Designing a nanobody against a bacterial plasmid stabilization protein

Target, the plasmid stabilization protein: MYKILIKKSAEKDIDGINEPYLSAIINDIESLKENPRNINVKKLVNKSNEYRLRVGDYRVLFFIEEEEKVIKISRVIHRKDAYK

Starting nanobody, numbered sequentially like the target: DVQLVESGGGLVNPGGSLRLSCAASGRTVSDLNMGWFRQAPGKEREFVVAIRRTGKTLDAVSLEGRFTISRDNAKNTVYLQINSLRPEDTAVYYCASNDPKYLRNLVPPESYDYWGQGTLVTVSS

Here is the predicted structure of the unmutated complex.
């Protein structure tokens, strides 16, 4: 299983997210421990080892450090803000 | 390691207010996620309110905003303000913390690594 860590940038992002959406996002992030490449995950074009998990209207950006089995959550952003 | 000590419990009249304290040691409260839980006799431990390291608070909706968390970094202490006390608020109140580098839901008690011993609040009927 993978270990999931959160970067300070994502910690700041979740300040703006209220329940019930935050709990749903955290639950779907937990599913990455077993399968970090499920149907809701897409590898980002022109990015090395960077991925996006879709959770409703939110996008969770993360990196996979495969050798160490670590997932680092870098951003949690609303899809309307994803182009900024 | 983090050590947490609650205080401020006691007997109060219905409709009154009470402030509980949670003194922390080992780490600075501004570097932790902190939460308050309560346990009435014969019931499971129930989420009350939490504050993330960033200052964002999370309240139990069922408690109708009567419970407010705050921090005093100079005293390394977290408070629970309880207003409009009701007999059903009678419980042992617990302070808890976890490490913010792990992303966790703050509602389940299983998300917390360190717990105080609790302080009893009794609301007279």
């Amino acid at each position: 299983m993978y270990k999931i860590l959160i970067k300070k940038s994502a910690e700041k992002d979740i300040d703006g997210i209220n329940e019930p959406y935050l709990s749903a996002i955290i639950n779907d992030i937990e599913s990455l421990k077993e399968n970090p490449r499920n149907i809701n995950v897409k590898k980002l074009v022109n990015k090395s080892n960077e991925y996006r998990l879709r959770v409703g209207d939110y996008r969770v950006l993360f990196f996979i450090e495969e050798e160490e089995k670590v997932i680092k959550i870098s951003r949690v952003i609303h899809r309307k803000d994803a182009y900024k | 390691d983090v050590q947490l000590v609650e205080s401020g419990g006691g007997l109060v009249n219905p409709g009154g207010s009470l402030r509980l304290s949670c003194a922390a040691s080992g780490r600075t409260v501004s570097d932790l996620n902190m939460g308050w839980f309560r346990q009435a006799p014969g019931k499971e431990r129930e989420f009350v309110v939490a504050i993330r390291r960033t200052g964002k608070t999370l309240d139990a909706v069922s408690l109708e905003g009567r419970f407010t968390i705050s921090r005093d970094n100079a005293k390394n202490t977290v408070y629970l303000q309880i207003n409009s006390l009701r007999p059903e608020d009678t419980a042992v109140y617990y302070c808890a913390s976890n490490d913010p580098k792990y992303l966790r839901n703050l509602v389940p008690p299983e998300s917390y690594d360190y717990w105080g011993q609790g302080t009893l609040v009794t609301v007279s009927s």

All structures and outcomes here are computed predictions about the binding interface, not measurements.

1. Would you expect Y102->K + R104->A to destabilise the complex? Result: Yes, it is likely much less stable than with the parent (the best design so far, here the starting nanobody), which stays. In the parent's CDR3, Y102 rests against target L5, while R104 only grazes target I26. The variant has no reliable pose, but a charged lysine is plausibly a poor neighbour for leucine.

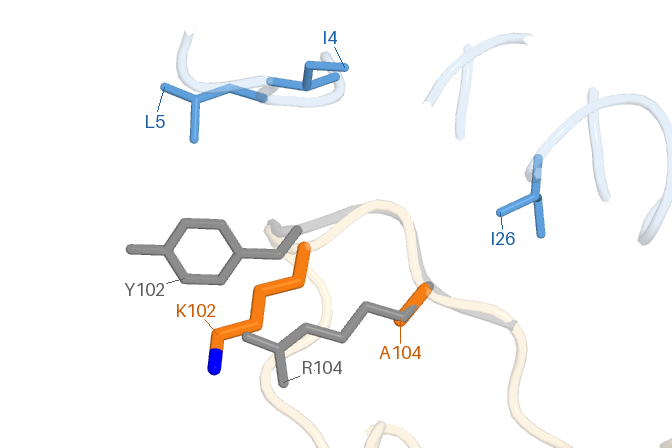
Y102->K + R104->A overlaid on the parent's pose near target I4, L5 and I26, with old side chains gray, new ones orange and target residues blue. These views use one predicted model apiece and draw its polar contacts as dashes; a bond that most other predictions lack is treated as absent in the text.

2. Is the R52->S + T54->E variant going to bind worse? Result: Yes, far worse in the prediction, with no dependable placement. In the parent's CDR2, R52 leans on target I14, and T54 touches target E11 and D15, hydrogen-bonding to the latter. Removing a positive charge and adding a negative one beside these acids probably invites repulsion.

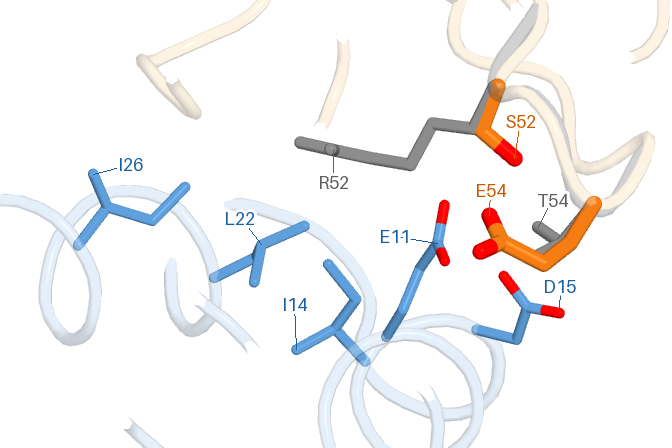
R52->S + T54->E on the parent's pose, near target E11, I14 and D15.

3. Does L58->P + Y102->P enhance affinity? Result: No, predicted affinity is greatly diminished, and the pose becomes uncertain. The parent's L58 lies against target E19, and its Y102 against target L5. Proline restricts the backbone, and at 102 it might disturb the neighbouring K101's backbone hydrogen bond with target I6.

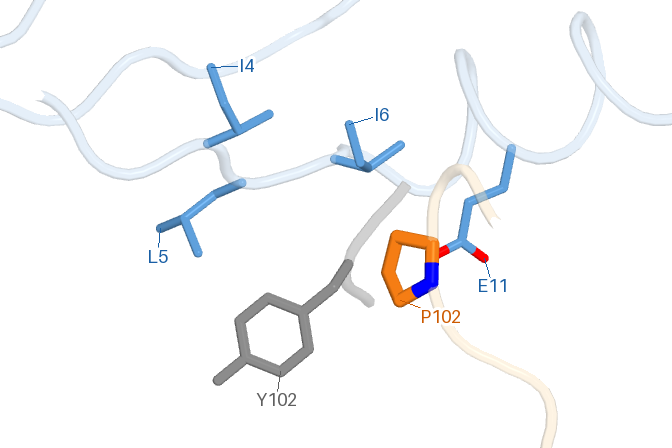
Y102->P beside target I4, L5 and I6.

4. If Y102->F were the only difference from the parent, would binding remain the same? Result: Yes, it is predicted to stay about the same, so the parent is kept. Phenylalanine preserves the contact with target L5 and also reaches target K3. The tyrosine hydroxyl appears dispensable, with the ring doing the packing.

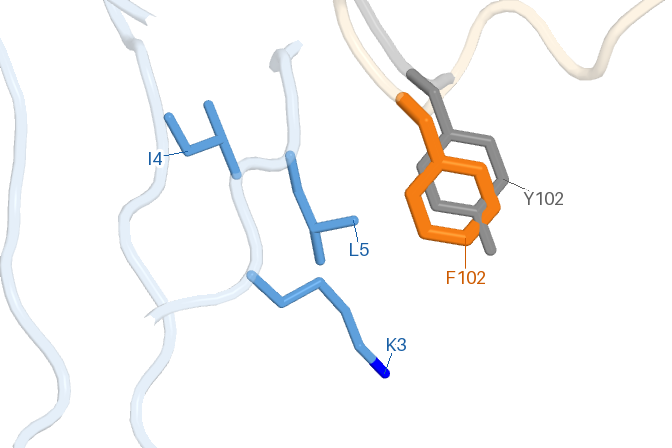
Y102->F beside target K3, I4 and L5.

5. Would you expect Y102->K + L103->F to destabilise the complex? Result: Yes, it is likely strongly destabilised. The parent's L103 nestles among target I6, I26 and I29, a hydrophobic patch that could reasonably accept phenylalanine. The variant settles into no clear pose, and although Y102->K recurs from round 1, neither change can be blamed separately.

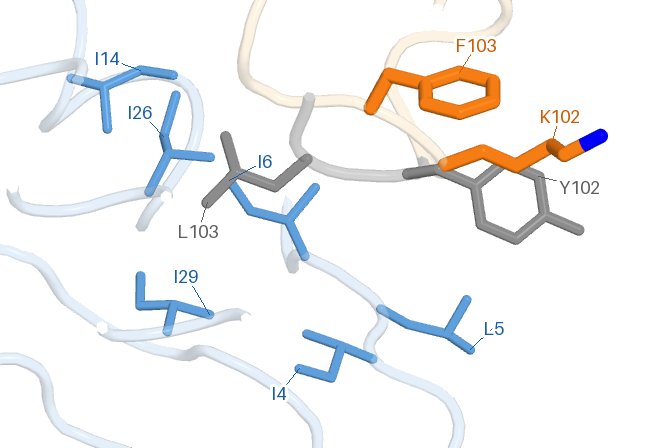
Y102->K + L103->F on the parent's pose, near target L5, I6, I26 and I29.

6. Is R53->I + K56->S going to bind worse? Result: Yes, modelled binding is far worse. The parent's R53 forms a salt bridge with target E11, while K56 hydrogen-bonds to target N18 and the backbone of D15. Isoleucine cannot pair with an acid and serine has little reach, which may be why no convincing pose emerges.

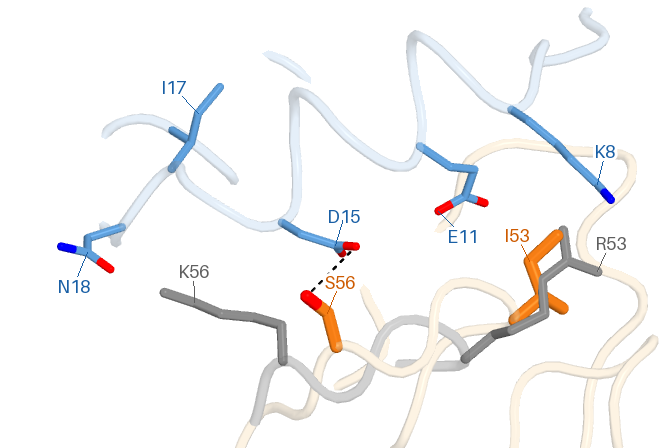
R53->I + K56->S near target E11, D15 and N18.

7. Does K56->E + Y102->H + N105->Y enhance affinity? Result: No, computed affinity falls steeply, and the nanobody cannot be placed reliably. Glutamate reverses the charge beside target D15, histidine offers target L5 a more polar ring, and tyrosine adds bulk where N105 only brushed target S23 and I26. Any of these could contribute.

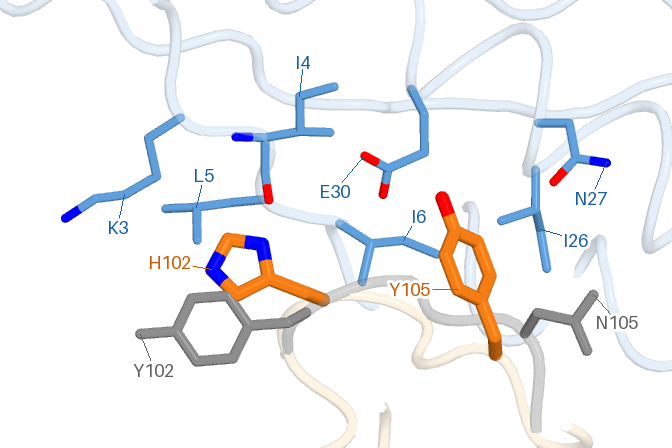
Y102->H + N105->Y on the parent's pose, near target L5, I26 and E30.

8. With R52->S + L103->A + R104->P, would binding remain the same? Result: No, it is predicted to drop sharply, with no trustworthy pose. Alanine probably leaves the patch at target I6, I26 and I29 underfilled. Serine may also lose R52's contact with target I14, and proline constrains the loop.

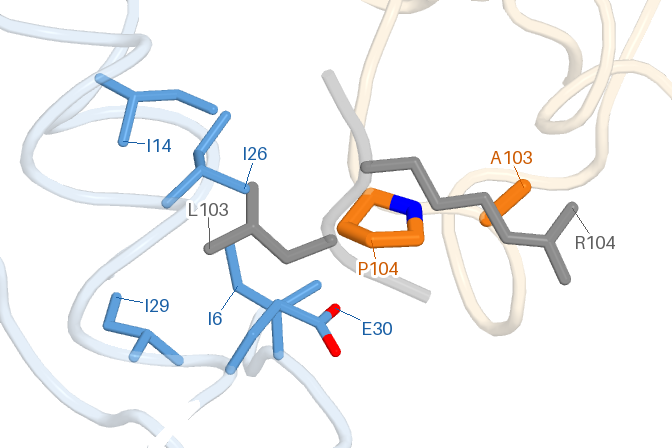
L103->A + R104->P on the parent's pose, near target I6, I26 and I29.

9. Would you expect R52->N + Y102->I to destabilise the complex? Result: Yes, it is likely far less stable, so the starting design remains the parent. Asparagine shortens the side chain that met target I14, and isoleucine replaces the flat ring on target L5 with a branched shape. Without a credible pose, the cause stays open.

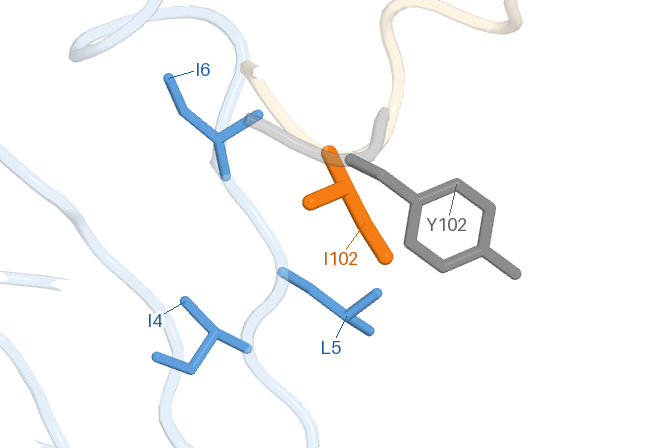
Y102->I beside target I4, L5 and I6.

10. Is L103->F + V107->R + P108->K going to bind worse? Result: No, it is predicted to bind far better and becomes the parent. F103 retains leucine's contacts with target I6, I26 and I29, and adds both packing and a backbone hydrogen bond with target I4. Binder positions 107 and 108 had no lasting contacts, but R107 now forms a salt bridge with target E19, and K108 with target E30. The unchanged N105 also settles against target I26 and E30.

Fuller hydrophobic packing flanked by complementary charges is a plausible explanation, though the credit is shared. L103->F was also in round 5, so its companions evidently matter.

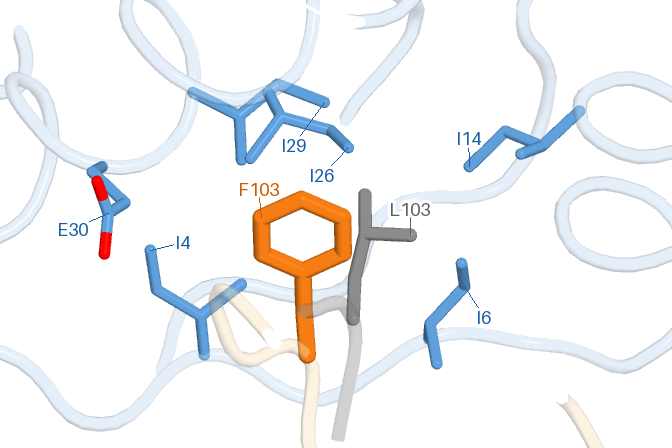
L103->F among target I4, I6, I14, I26 and I29.

11. Does R53->G + F103->S + K108->P enhance affinity over the new parent? Result: No, predicted affinity is greatly diminished, and no firm pose is found. The changes remove the charges that paired with target E11 and E30, and put a small polar group among the target's isoleucines. Relieving R53's closeness to the like-charged target K8 apparently cannot compensate.

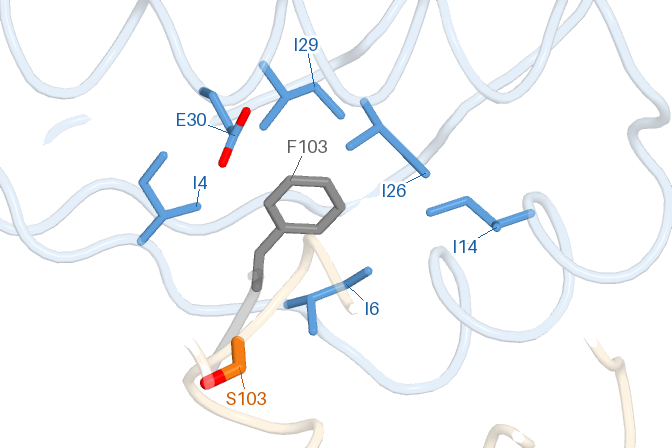
F103->S on the parent's pose, near target I4, I6, I26 and I29.

12. If T54->S + K56->Y were the only differences, would binding remain the same? Result: No, modelled binding decreases greatly, leaving the pose unresolved. In this parent, K56 lies against target D15 and hydrogen-bonds to target N18 and the backbone of I17. Tyrosine may fit that polar spot badly, while serine gives up the T54 methyl group near target E11 and D15.

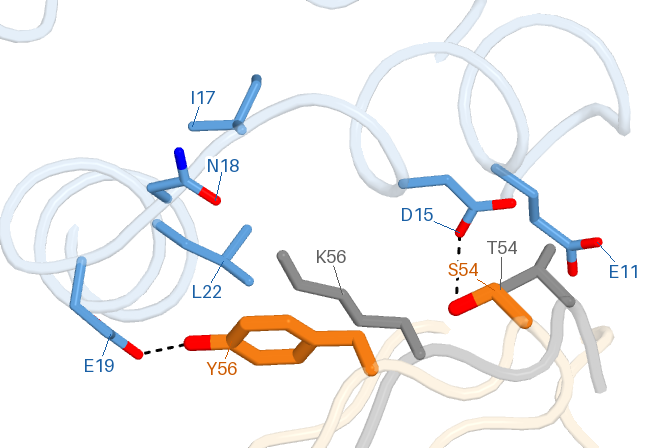
T54->S + K56->Y near target E11, D15, I17 and N18.

13. Would you expect P100->H + N105->S to destabilise the complex? Result: Yes, it is likely heavily destabilised, with no reliable pose. The parent's N105 touches target I26 and hydrogen-bonds to target E30, and serine may be too short to do both. P100 only skims target I6 and E11, but its rigidity could help shape CDR3.

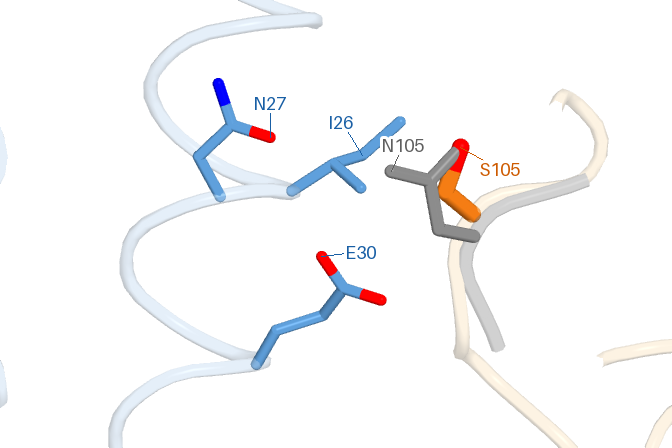
N105->S on the parent's pose, near target I26, N27 and E30.

14. Is N98->L + K108->R going to bind worse? Result: No, it is predicted to bind better, and both changes carry forward. Binder position 98 makes no persistent target contact before or after, and R108 keeps the salt bridge with target E30. Elsewhere, F103 gains contact with target I14, and N105 a backbone hydrogen bond with target E30. The loop may sit more snugly, but the contacts do not reveal which change is responsible.

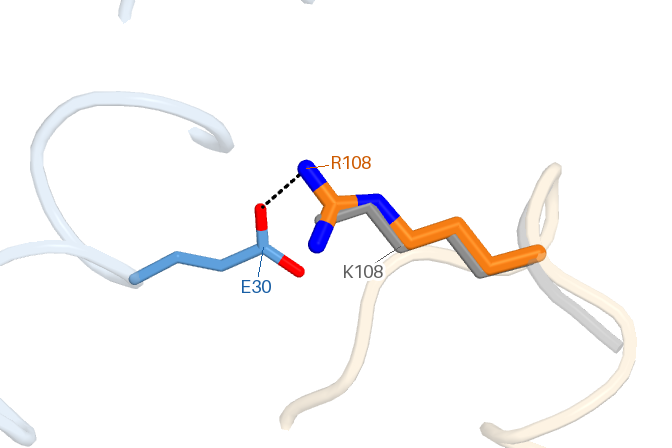
K108->R beside target E30.

15. Does T54->R enhance affinity? Result: Yes, predicted affinity is enhanced, and this becomes the parent. Arginine keeps threonine's packing against target E11 and D15, extends it to target K12, and replaces the hydrogen bond to D15 with a salt bridge. The binder's R52 gains a salt bridge with D15 too. Attraction to this acidic patch seems to outweigh the like charge on K12, consistent with the loss when glutamate was among the changes in round 2.

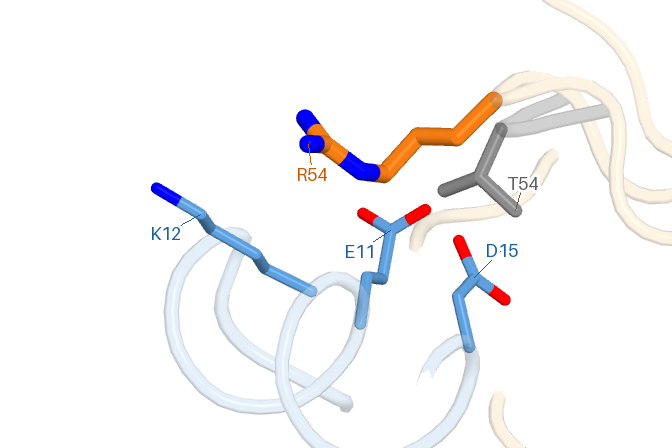
T54->R beside target E11, K12 and D15.

16. With R108->K + E110->S, would binding remain the same? Result: Yes, computed binding is about equal, and the parent stays. Lysine maintains the salt bridge with target E30, while binder position 110 has no steady contact in either form. Either positive side chain seems to serve at 108, so round 14's gain cannot simply be assigned to arginine.

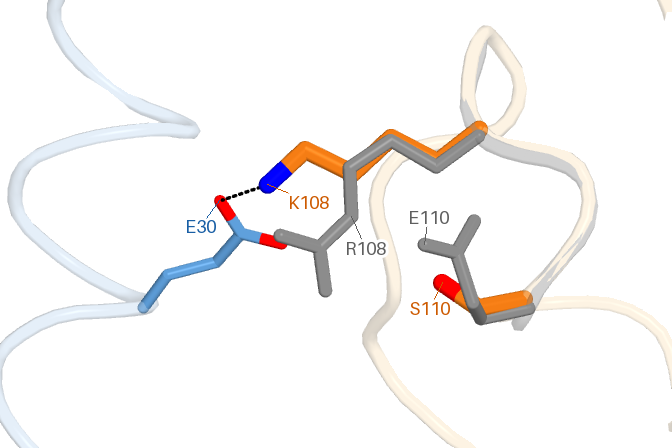
R108->K + E110->S, with target E30 drawn.

The best design comes from round 15 and carries T54->R + N98->L + L103->F + V107->R + P108->R. It is predicted to bind far better than the start, with a confidently modelled interface.

Its sequence: DVQLVESGGGLVNPGGSLRLSCAASGRTVSDLNMGWFRQAPGKEREFVVAIRRRGKTLDAVSLEGRFTISRDNAKNTVYLQINSLRPEDTAVYYCASLDPKYFRNLRRPESYDYWGQGTLVTVSS

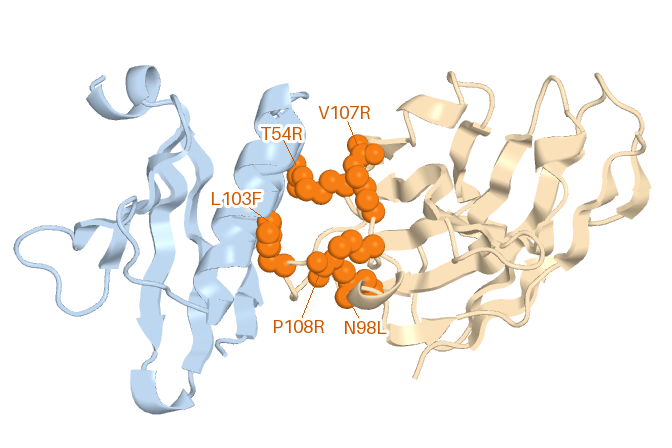
The final complex, with the target pale blue, the nanobody pale orange and side chains that differ from the start as orange spheres.

So what does this target want? The predictions favor a hydrophobic centre flanked by positive charge. In CDR3, that means phenylalanine at 103 against target I4, I6, I14, I26 and I29, and tyrosine or phenylalanine at 102 on target L5. The backbones of binder K101 and F103 hydrogen-bond to the target strand at I6 and I4, while N105 meets target I26 and E30.

Around this centre, the models favor arginines at 52, 53 and 54 facing target E11 and D15, lysine at 56 beside target D15 and I17, arginine at 107 for target E19, and arginine or lysine at 108 for target E30. Only at 54 was a gain isolated to a single change.

The predictions argue against acidic side chains near target D15, stripping CDR2's positive charges, small residues at 103, and prolines at 102 or 104. Each was tried only alongside other changes, so these are cautions drawn from combinations.